# Mutating a minibinder against an SMI1/KNR4 family protein

The target is a bacterial SMI1/KNR4 family protein.

Target sequence: MNLETISALDYYFKKNPNLKGTPIKESDIVLAQKDLGVLFNKDYVFFIKKYGGASAGIDIYSISSSCNSNIIGNENVIEKTKSFWKEFSQGDNFLKKLYVISDDGAGNPILMHTNGEIYIFYHDDYSIENTLF

Starting binder sequence: SRRERRRMLRRKMRRLLRKVLRRMENEDEGMSEEEEAELARLIGQLILYFLMFGSDDEEEEEEEEQ

Backbone model:
């Protein structure tokens, strides 16, 4: 049950509203998924619909609105994912199922699968790790 | 085992959540910049755990019929 976690996040962002983004509309999520050819994980969808994105120790990428007033990073999951695929995923169908939701602060993308698995891709040696700290 | 690893991660998540809640309760006494940075780091970890486990709809229902 994640109600307690949601309550903690709500409290934190209420006290720090500048550390979250603007809630994302379902229609923009549908377009982003069509553009990338992936399905976003339902918890990621819930998060960006509620908070839009975050800058809380790490950045959580979101979808840009049609205006440039969404301030939590101008970076979005679409641009980050396409850039990752262009640079690292040539011919790798598994990597093309993953989308970039964050960065570890050292230039290593944090990737997510529709099923909820989270990976870190180490750009120095092209290795990928299914781990969470 | 896979099940044992998952139980360990859930225990880590619950410990993390308690740390976050304790620090947030102490916020009324004021927080240093170092304490605020640590809370932010814990919140970031909590978000990643939420994204990893929030969609786990497979619950083992305990039916305690007495």
């Amino acid at each position: 049950m994640n109600l307690e976690t949601i309550s903690a996040l709500d409290y934190y962002f209420k006290k720090n509203p500048n550390l979250k983004g603007t809630p994302i509309k379902e229609s923009d999520i549908v377009l982003a998924q069509k553009d990338l050819g992936v399905l976003f994980n339902k918890d990621y969808v819930f998060f960006i619909k509620k908070y839009g994105g975050a800058s809380a120790g790490i950045d959580i990428y979101s979808i840009s609105s049609s205006c440039n007033s969404n301030i939590i990073g101008n970076e979005n999951v679409i641009e980050k994912t396409k850039s990752f695929w262009k640079e690292f995923s040539q011919g790798d169908n598994f990597l093309k199922k993953l989308y970039v939701i964050s960065d570890d602060g050292a230039g290593n993308p944090i990737l997510m699968h529709t099923n909820g698995e989270i990976y870190i891709f180490y750009h120095d040696d092209y290795s990928i790790e299914n781990t969470l700290f | 085992s896979r099940r044992e690893r998952r139980r360990m991660l859930r225990r880590k998540m619950r410990r993390l959540l308690r740390k976050v809640l304790r620090r947030m309760e102490n916020e009324d006494e004021g927080m240093s910049e170092e304490e605020e940075a640590e809370l932010a780091r814990l919140i970031g970890q909590l978000i990643l755990y939420f994204l990893m486990f929030g969609s786990d709809d497979e619950e083992e229902e305990e039916e305690e019929e007495q």

All structures and binding outcomes here are computed predictions, not measurements.

## The binder's two helices

Problem: Binder L51, in helix 2, rests against target Y44 and F47. True or false: L51R favors predicted binding relative to the starting design.

Solution: False; it strongly disfavors it, and the starting design stays. The binder shifts, and R51 meets target N115 and G116 instead. The aromatic patch probably cannot accommodate a charge.

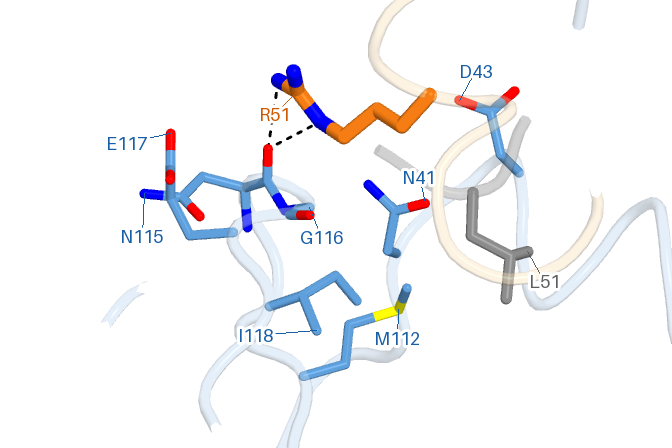
L51R near target N115 and G116, with the old side chain gray, the new one orange and target residues blue. These views use one predicted model apiece and draw its polar contacts as dashes; the discussion ignores those that don't recur across predictions.

Problem: Binder I43, in helix 2, touches target L9, Y12 and A56; binder loop residue E61 has no lasting contact. Does I43V with E61D give the target a stronger partner?

Solution: Yes, a stronger predicted partner, and both mutations carry forward. V43 keeps target Y12 and A56, while D61 remains free. The smaller valine may fit better, though neither mutation is tested alone.

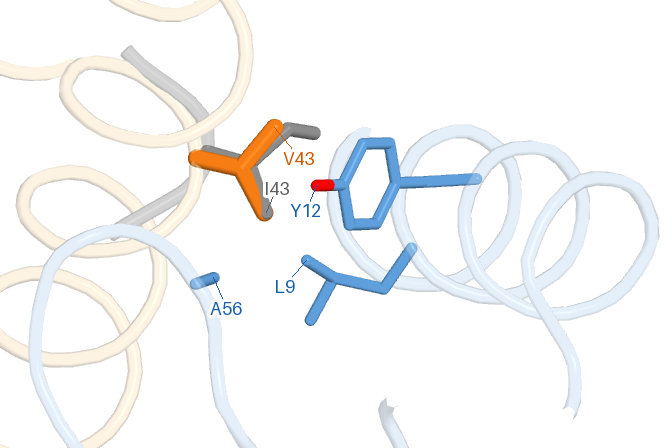
I43V beside target L9, Y12 and A56.

Problem: Binder M13, in helix 1, lies against target T5. Does M13F loosen the hold of the best design so far?

Solution: No, the modelled hold becomes firmer, and M13F is kept. F13 still meets target T5, and binder L48 gains target I60. A rigid ring may cover the threonine better than flexible methionine does.

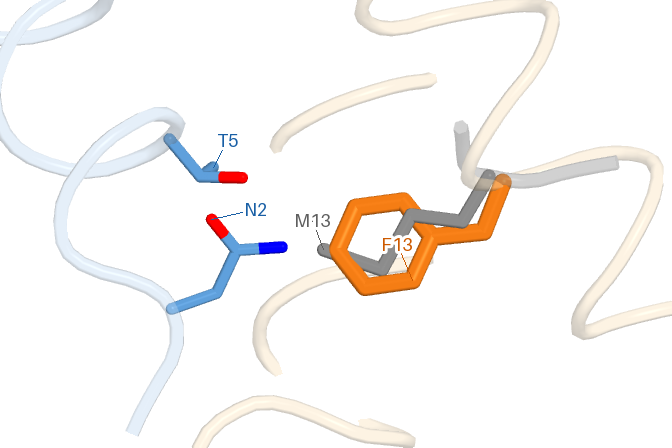
M13F beside target N2 and T5.

Problem: Binder D28, in helix 1, makes no regular target contact. Is the D28E mutant an upgrade or a downgrade?

Solution: Neither; it is a predicted sideways move and is not kept. E28 is also unengaged, so lengthening this acid probably matters little.

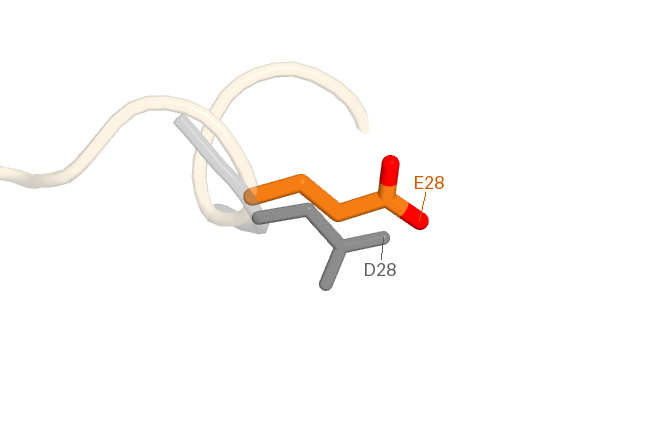
D28E, with no target residue close enough to draw.

## Helix 2 and the adjoining loop

Problem: Binder L51 sits against target Y44 and F47. Does the L51K mutant hold on as well as the best design so far?

Solution: No, its predicted hold is far weaker, and it is dropped. K51 leaves both rings for target D43 and G116. As with arginine, polar contacts seem a poor exchange for hydrophobic packing.

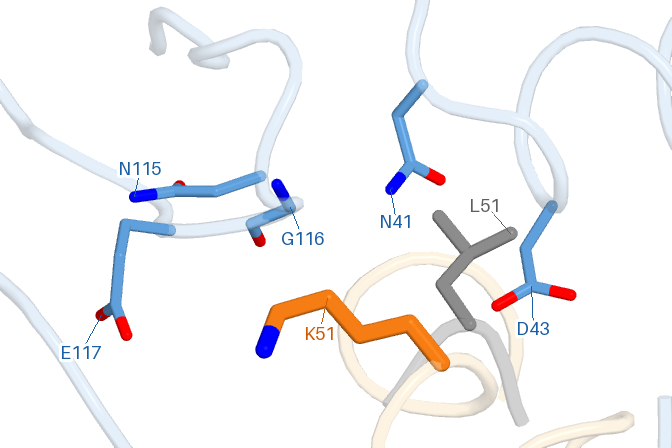
L51K near target D43 and G116, with the old binder laid onto the new pose.

Problem: Beside binder L51 and its aromatic partners, binder M52 touches target I118 and L132. Does L51Y with M52W reduce binding?

Solution: Yes, predicted binding falls, and the pair is discarded. Y51 adds target D43, I101 and M112, while W52 spreads toward target G116 and N130. Despite the wider contact, two bulky rings may crowd the site.

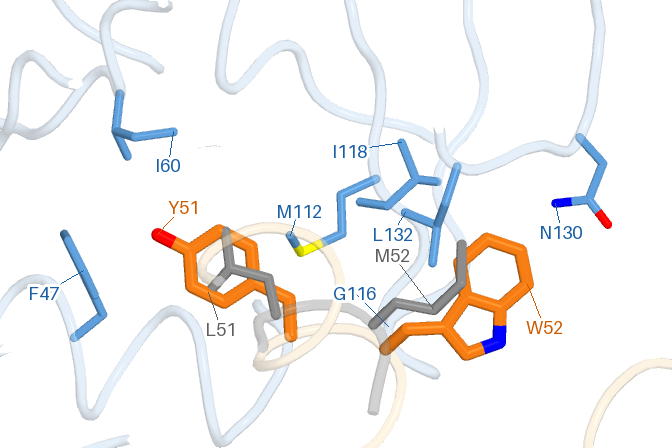
L51Y and M52W among target F47, M112, I118 and L132.

Problem: Binder F50, in helix 2, contacts target T5, I6 and F46; binder loop residue S55 hydrogen-bonds to target D43. True or false: F50Y with S55K favors binding.

Solution: False; predicted binding is about the same, and neither is kept. Y50 touches target N2, T5 and I6, while K55 only grazes target N2 and D43. Retaining a ring may suffice, and the serine's hydrogen bonds appear dispensable.

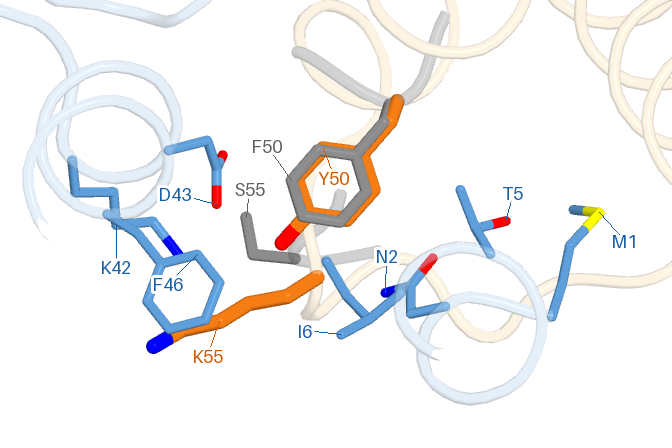
F50Y and S55K near target N2, T5, I6 and D43.

Problem: In helix 2, binder A40 touches target A56, and binder I47 nestles among target L9, F47 and I60. Does A40L with I47T make a stronger partner?

Solution: No, the model gives a much weaker one, which is dropped. L40 moves to target Y12. T47 loses target L9, gains target I58 and hydrogen-bonds to the target A56 backbone. Polarity in this greasy hollow is a plausible cost, though A40L may contribute.

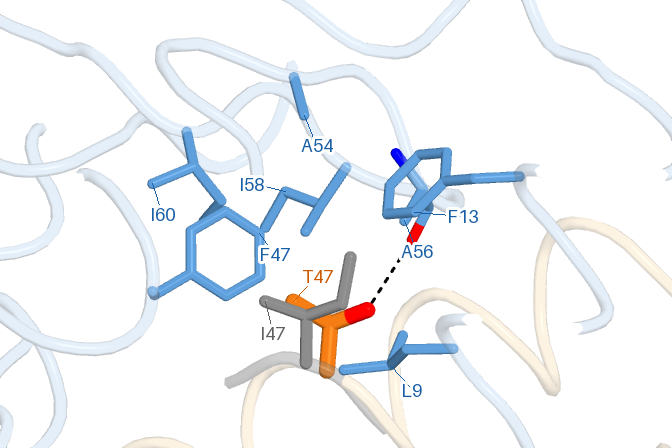
I47T among target L9, F47, A56 and I60.

## The interface rim and neighboring hydrophobic patches

Problem: Early in helix 1, binder R2 and R5 both brush the target around N130. Does R2Q with R5K reduce the binder's hold?

Solution: No, the predicted hold is essentially unaffected, and neither is adopted. Both new residues hydrogen-bond to target N130, but bonds at the rim probably gain little over bonds to water.

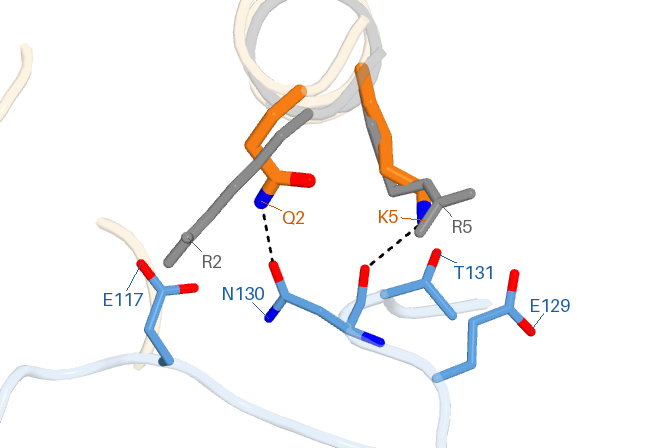
R2Q and R5K near target E129, N130 and T131.

Problem: Binder A40 meets target A56, and binder F50 covers target T5, I6 and F46. Is A40L with F50V an upgrade or a downgrade?

Solution: A large predicted downgrade, so it is discarded. L40 adds target Y12 and G57, while V50 reaches only target M1 and T5. Losing the ring likely leaves hydrophobic surface uncovered, although the effect of A40L is not separated.

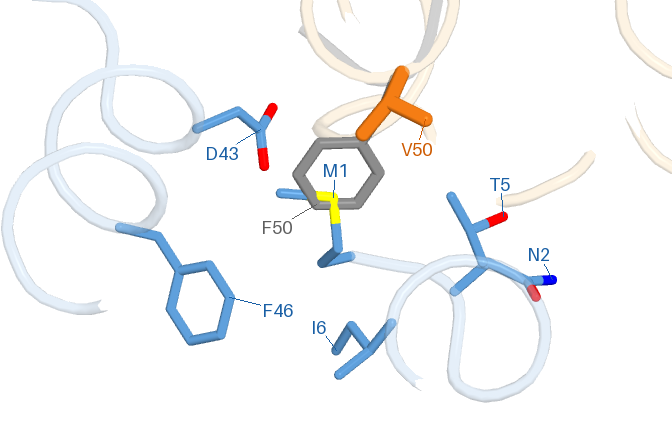
F50V near target M1, T5, I6 and F46.

Problem: Binder A40 rests its methyl group on target A56. Does the A40H mutant still hold on as well?

Solution: Yes, about as well in the model, though it is not kept. H40 leans on and hydrogen-bonds to target Y12, while binder L39 loses that tyrosine. Gain and loss may cancel.

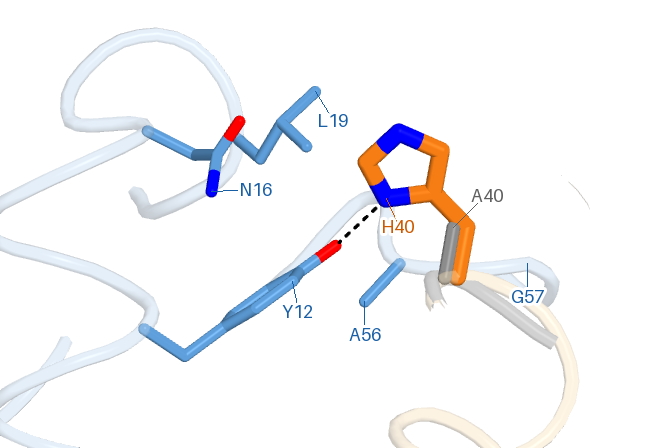
A40H beside target Y12 and A56.

Problem: Binder R2 skims target N130, and binder S55 hydrogen-bonds to target D43. Does R2N with S55F reduce binding?

Solution: No, predicted binding holds, and the best design so far stays. Binder N2 remains marginal, while F55 settles against target N2 and F46. This loop position seems to accept quite different side chains.

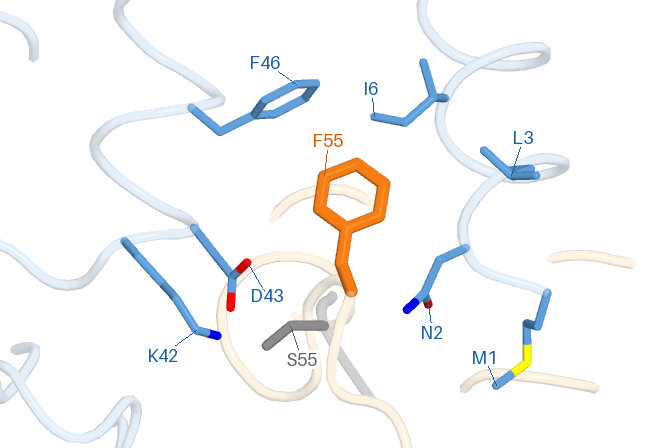
S55F near target N2, D43 and F46.

Problem: In helix 2, binder L39 touches target Y12, and binder L48 contacts target I58, I60 and L132. True or false: L39E with L48A favors binding.

Solution: False; it strongly disfavors predicted binding and is dropped. E39 keeps target Y12 and forms a salt bridge with target K15, but A48 reaches only target L132 and F133. Lost packing against the isoleucines may outweigh the bridge, though either mutation could be responsible.

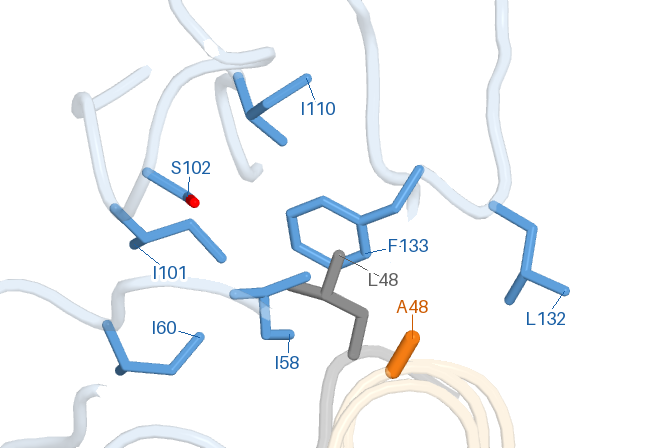
L48A among target I58, I60, L132 and F133.

Problem: In helix 2, binder L46 lies on target T5, and binder L51 on target Y44 and F47. Does L46Q with L51M give the target a stronger partner?

Solution: No, a far weaker predicted partner, which is set aside. M51 keeps both rings, but Q46 hardly reaches target T5, which binder F13 also loses. Uncovering that threonine may be the cost, or methionine may fit less snugly.

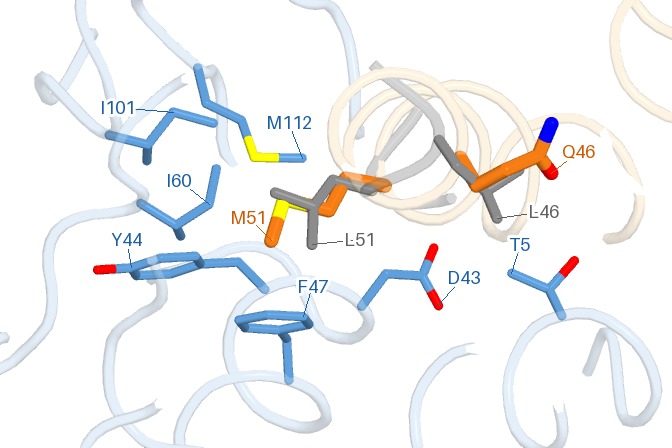
L46Q and L51M near target T5, Y44 and F47.

## The acidic tail, helix 1 and the backbone contact

Problem: Binder D56, in the tail, has no persistent target contact. Does D56E weaken the binder's hold?

Solution: No, the computed hold is much the same, and D56 stays. E56 also finds no partner, which probably explains the indifference.

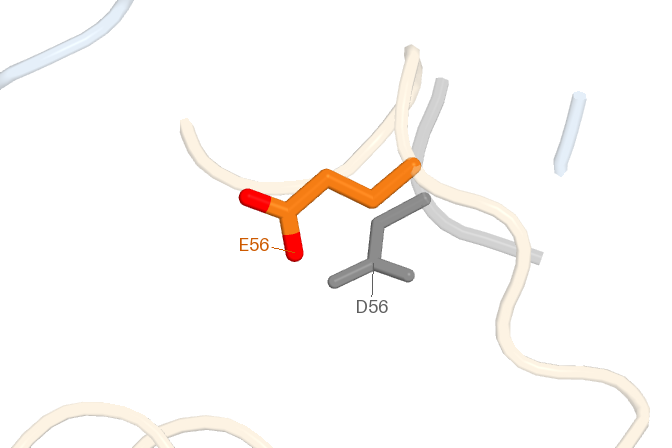
D56E, with no target residue near enough to show.

Problem: Binder F13 presses against target T5. Is the F13A mutant an upgrade or a downgrade?

Solution: A predicted downgrade, so F13 stays. A13 touches target M1 instead. Together with M13F, this suggests that the position rewards a large hydrophobic side chain.

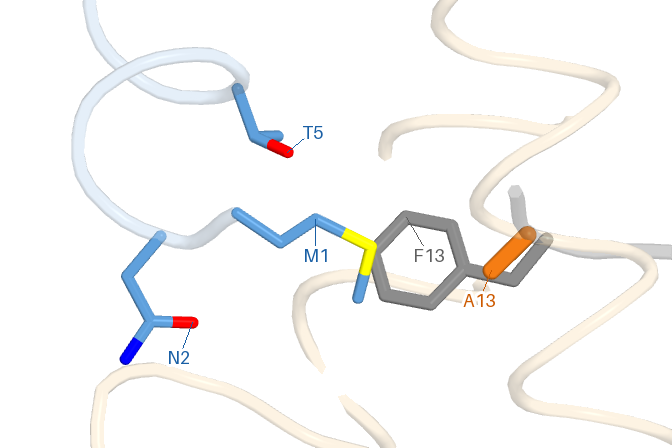
F13A near target M1, N2 and T5.

Problem: Binder G44, in helix 2, shares a backbone hydrogen bond with target A56; binder D57, in the tail, touches target M1. Does the mutant with G44R and D57E still hold on as well?

Solution: No, it is predicted to hold less well and is dropped. R44 hydrogen-bonds to target S102 and D103, but the original backbone bond disappears, and E57 disengages. Glycine probably permits a close approach that arginine obstructs, though G44R is not tested alone.

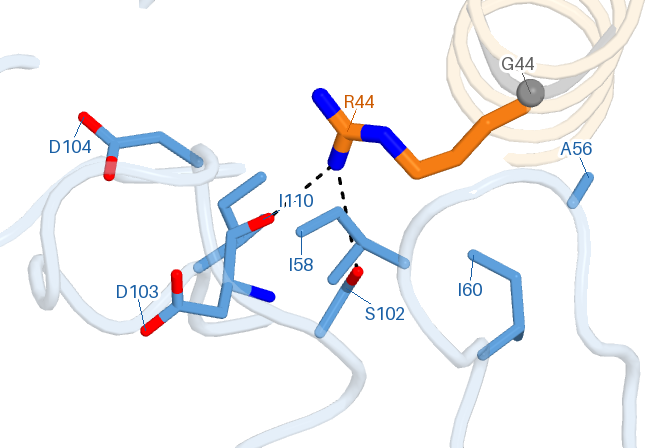
G44R among target A56, I58, S102 and D103.

Problem: Binder E27, in helix 1, touches and hydrogen-bonds to target Y11. Does E27D reduce binding?

Solution: No, predicted binding holds, though E27 is retained. The shorter D27 loses the tyrosine, suggesting that this contact contributes little.

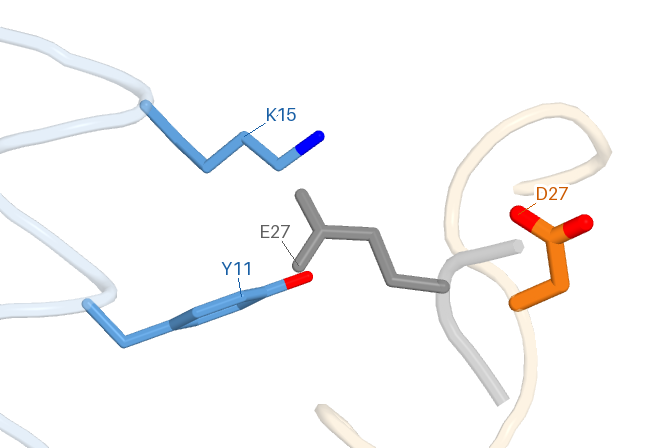
E27D near target Y11 and K15.

Problem: In helix 1, binder L17 lies against target E4, and binder E27 engages target Y11. True or false: L17G with E27P favors binding.

Solution: False; it greatly disfavors predicted binding and is discarded. G17 only grazes target A8, and P27 has no lasting contact. Lost leucine packing may matter, and both glycine and proline tend to destabilize helices.

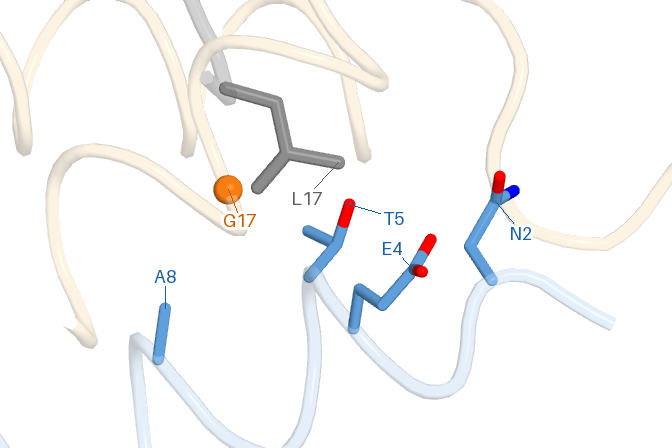
L17G near target E4, T5 and A8.

## The whole interface

The best design overall carries M13F, I43V and E61D. It is predicted to bind better than the starting design, with a confidently modelled interface.

Final binder sequence: SRRERRRMLRRKFRRLLRKVLRRMENEDEGMSEEEEAELARLVGQLILYFLMFGSDDEEEDEEEEQ

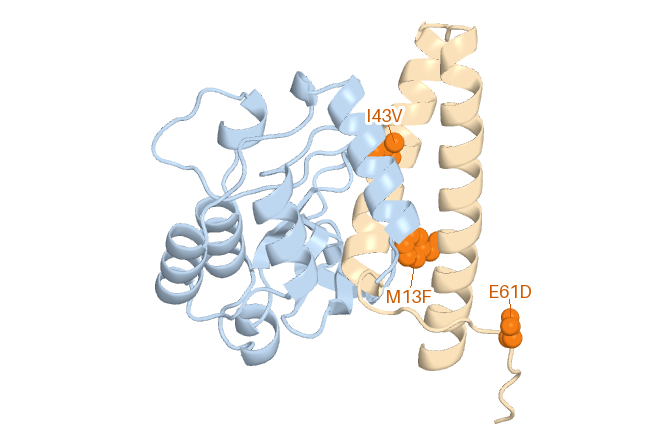
The final complex, with the target pale blue, the binder pale orange and the side chains changed by M13F, I43V and E61D as orange spheres.

The predictions favor a hydrophobic face on binder helix 2. The clearest case is leucine at 51, against target Y44 and F47. Paired mutations suggest also keeping binder I47 and L48 around target I60, L46 on target T5, a ring at 50 near target I6, and glycine at 44 beside the target A56 backbone. Valine appears to suit binder position 43. On helix 1, the predictions favor phenylalanine at 13, by target T5, and probably leucine at 17, by target E4.

The predictions disfavor positive charge at binder position 51 and alanine at 13. Less directly, they argue against small or polar replacements in the hydrophobic core, bulky rings at both 51 and 52, and helix-breaking residues in helix 1. Binder positions 2, 5, 28, 55 and 56 tolerate the mutations tried, and extra hydrogen bonds at the rim bring no clear predicted gain.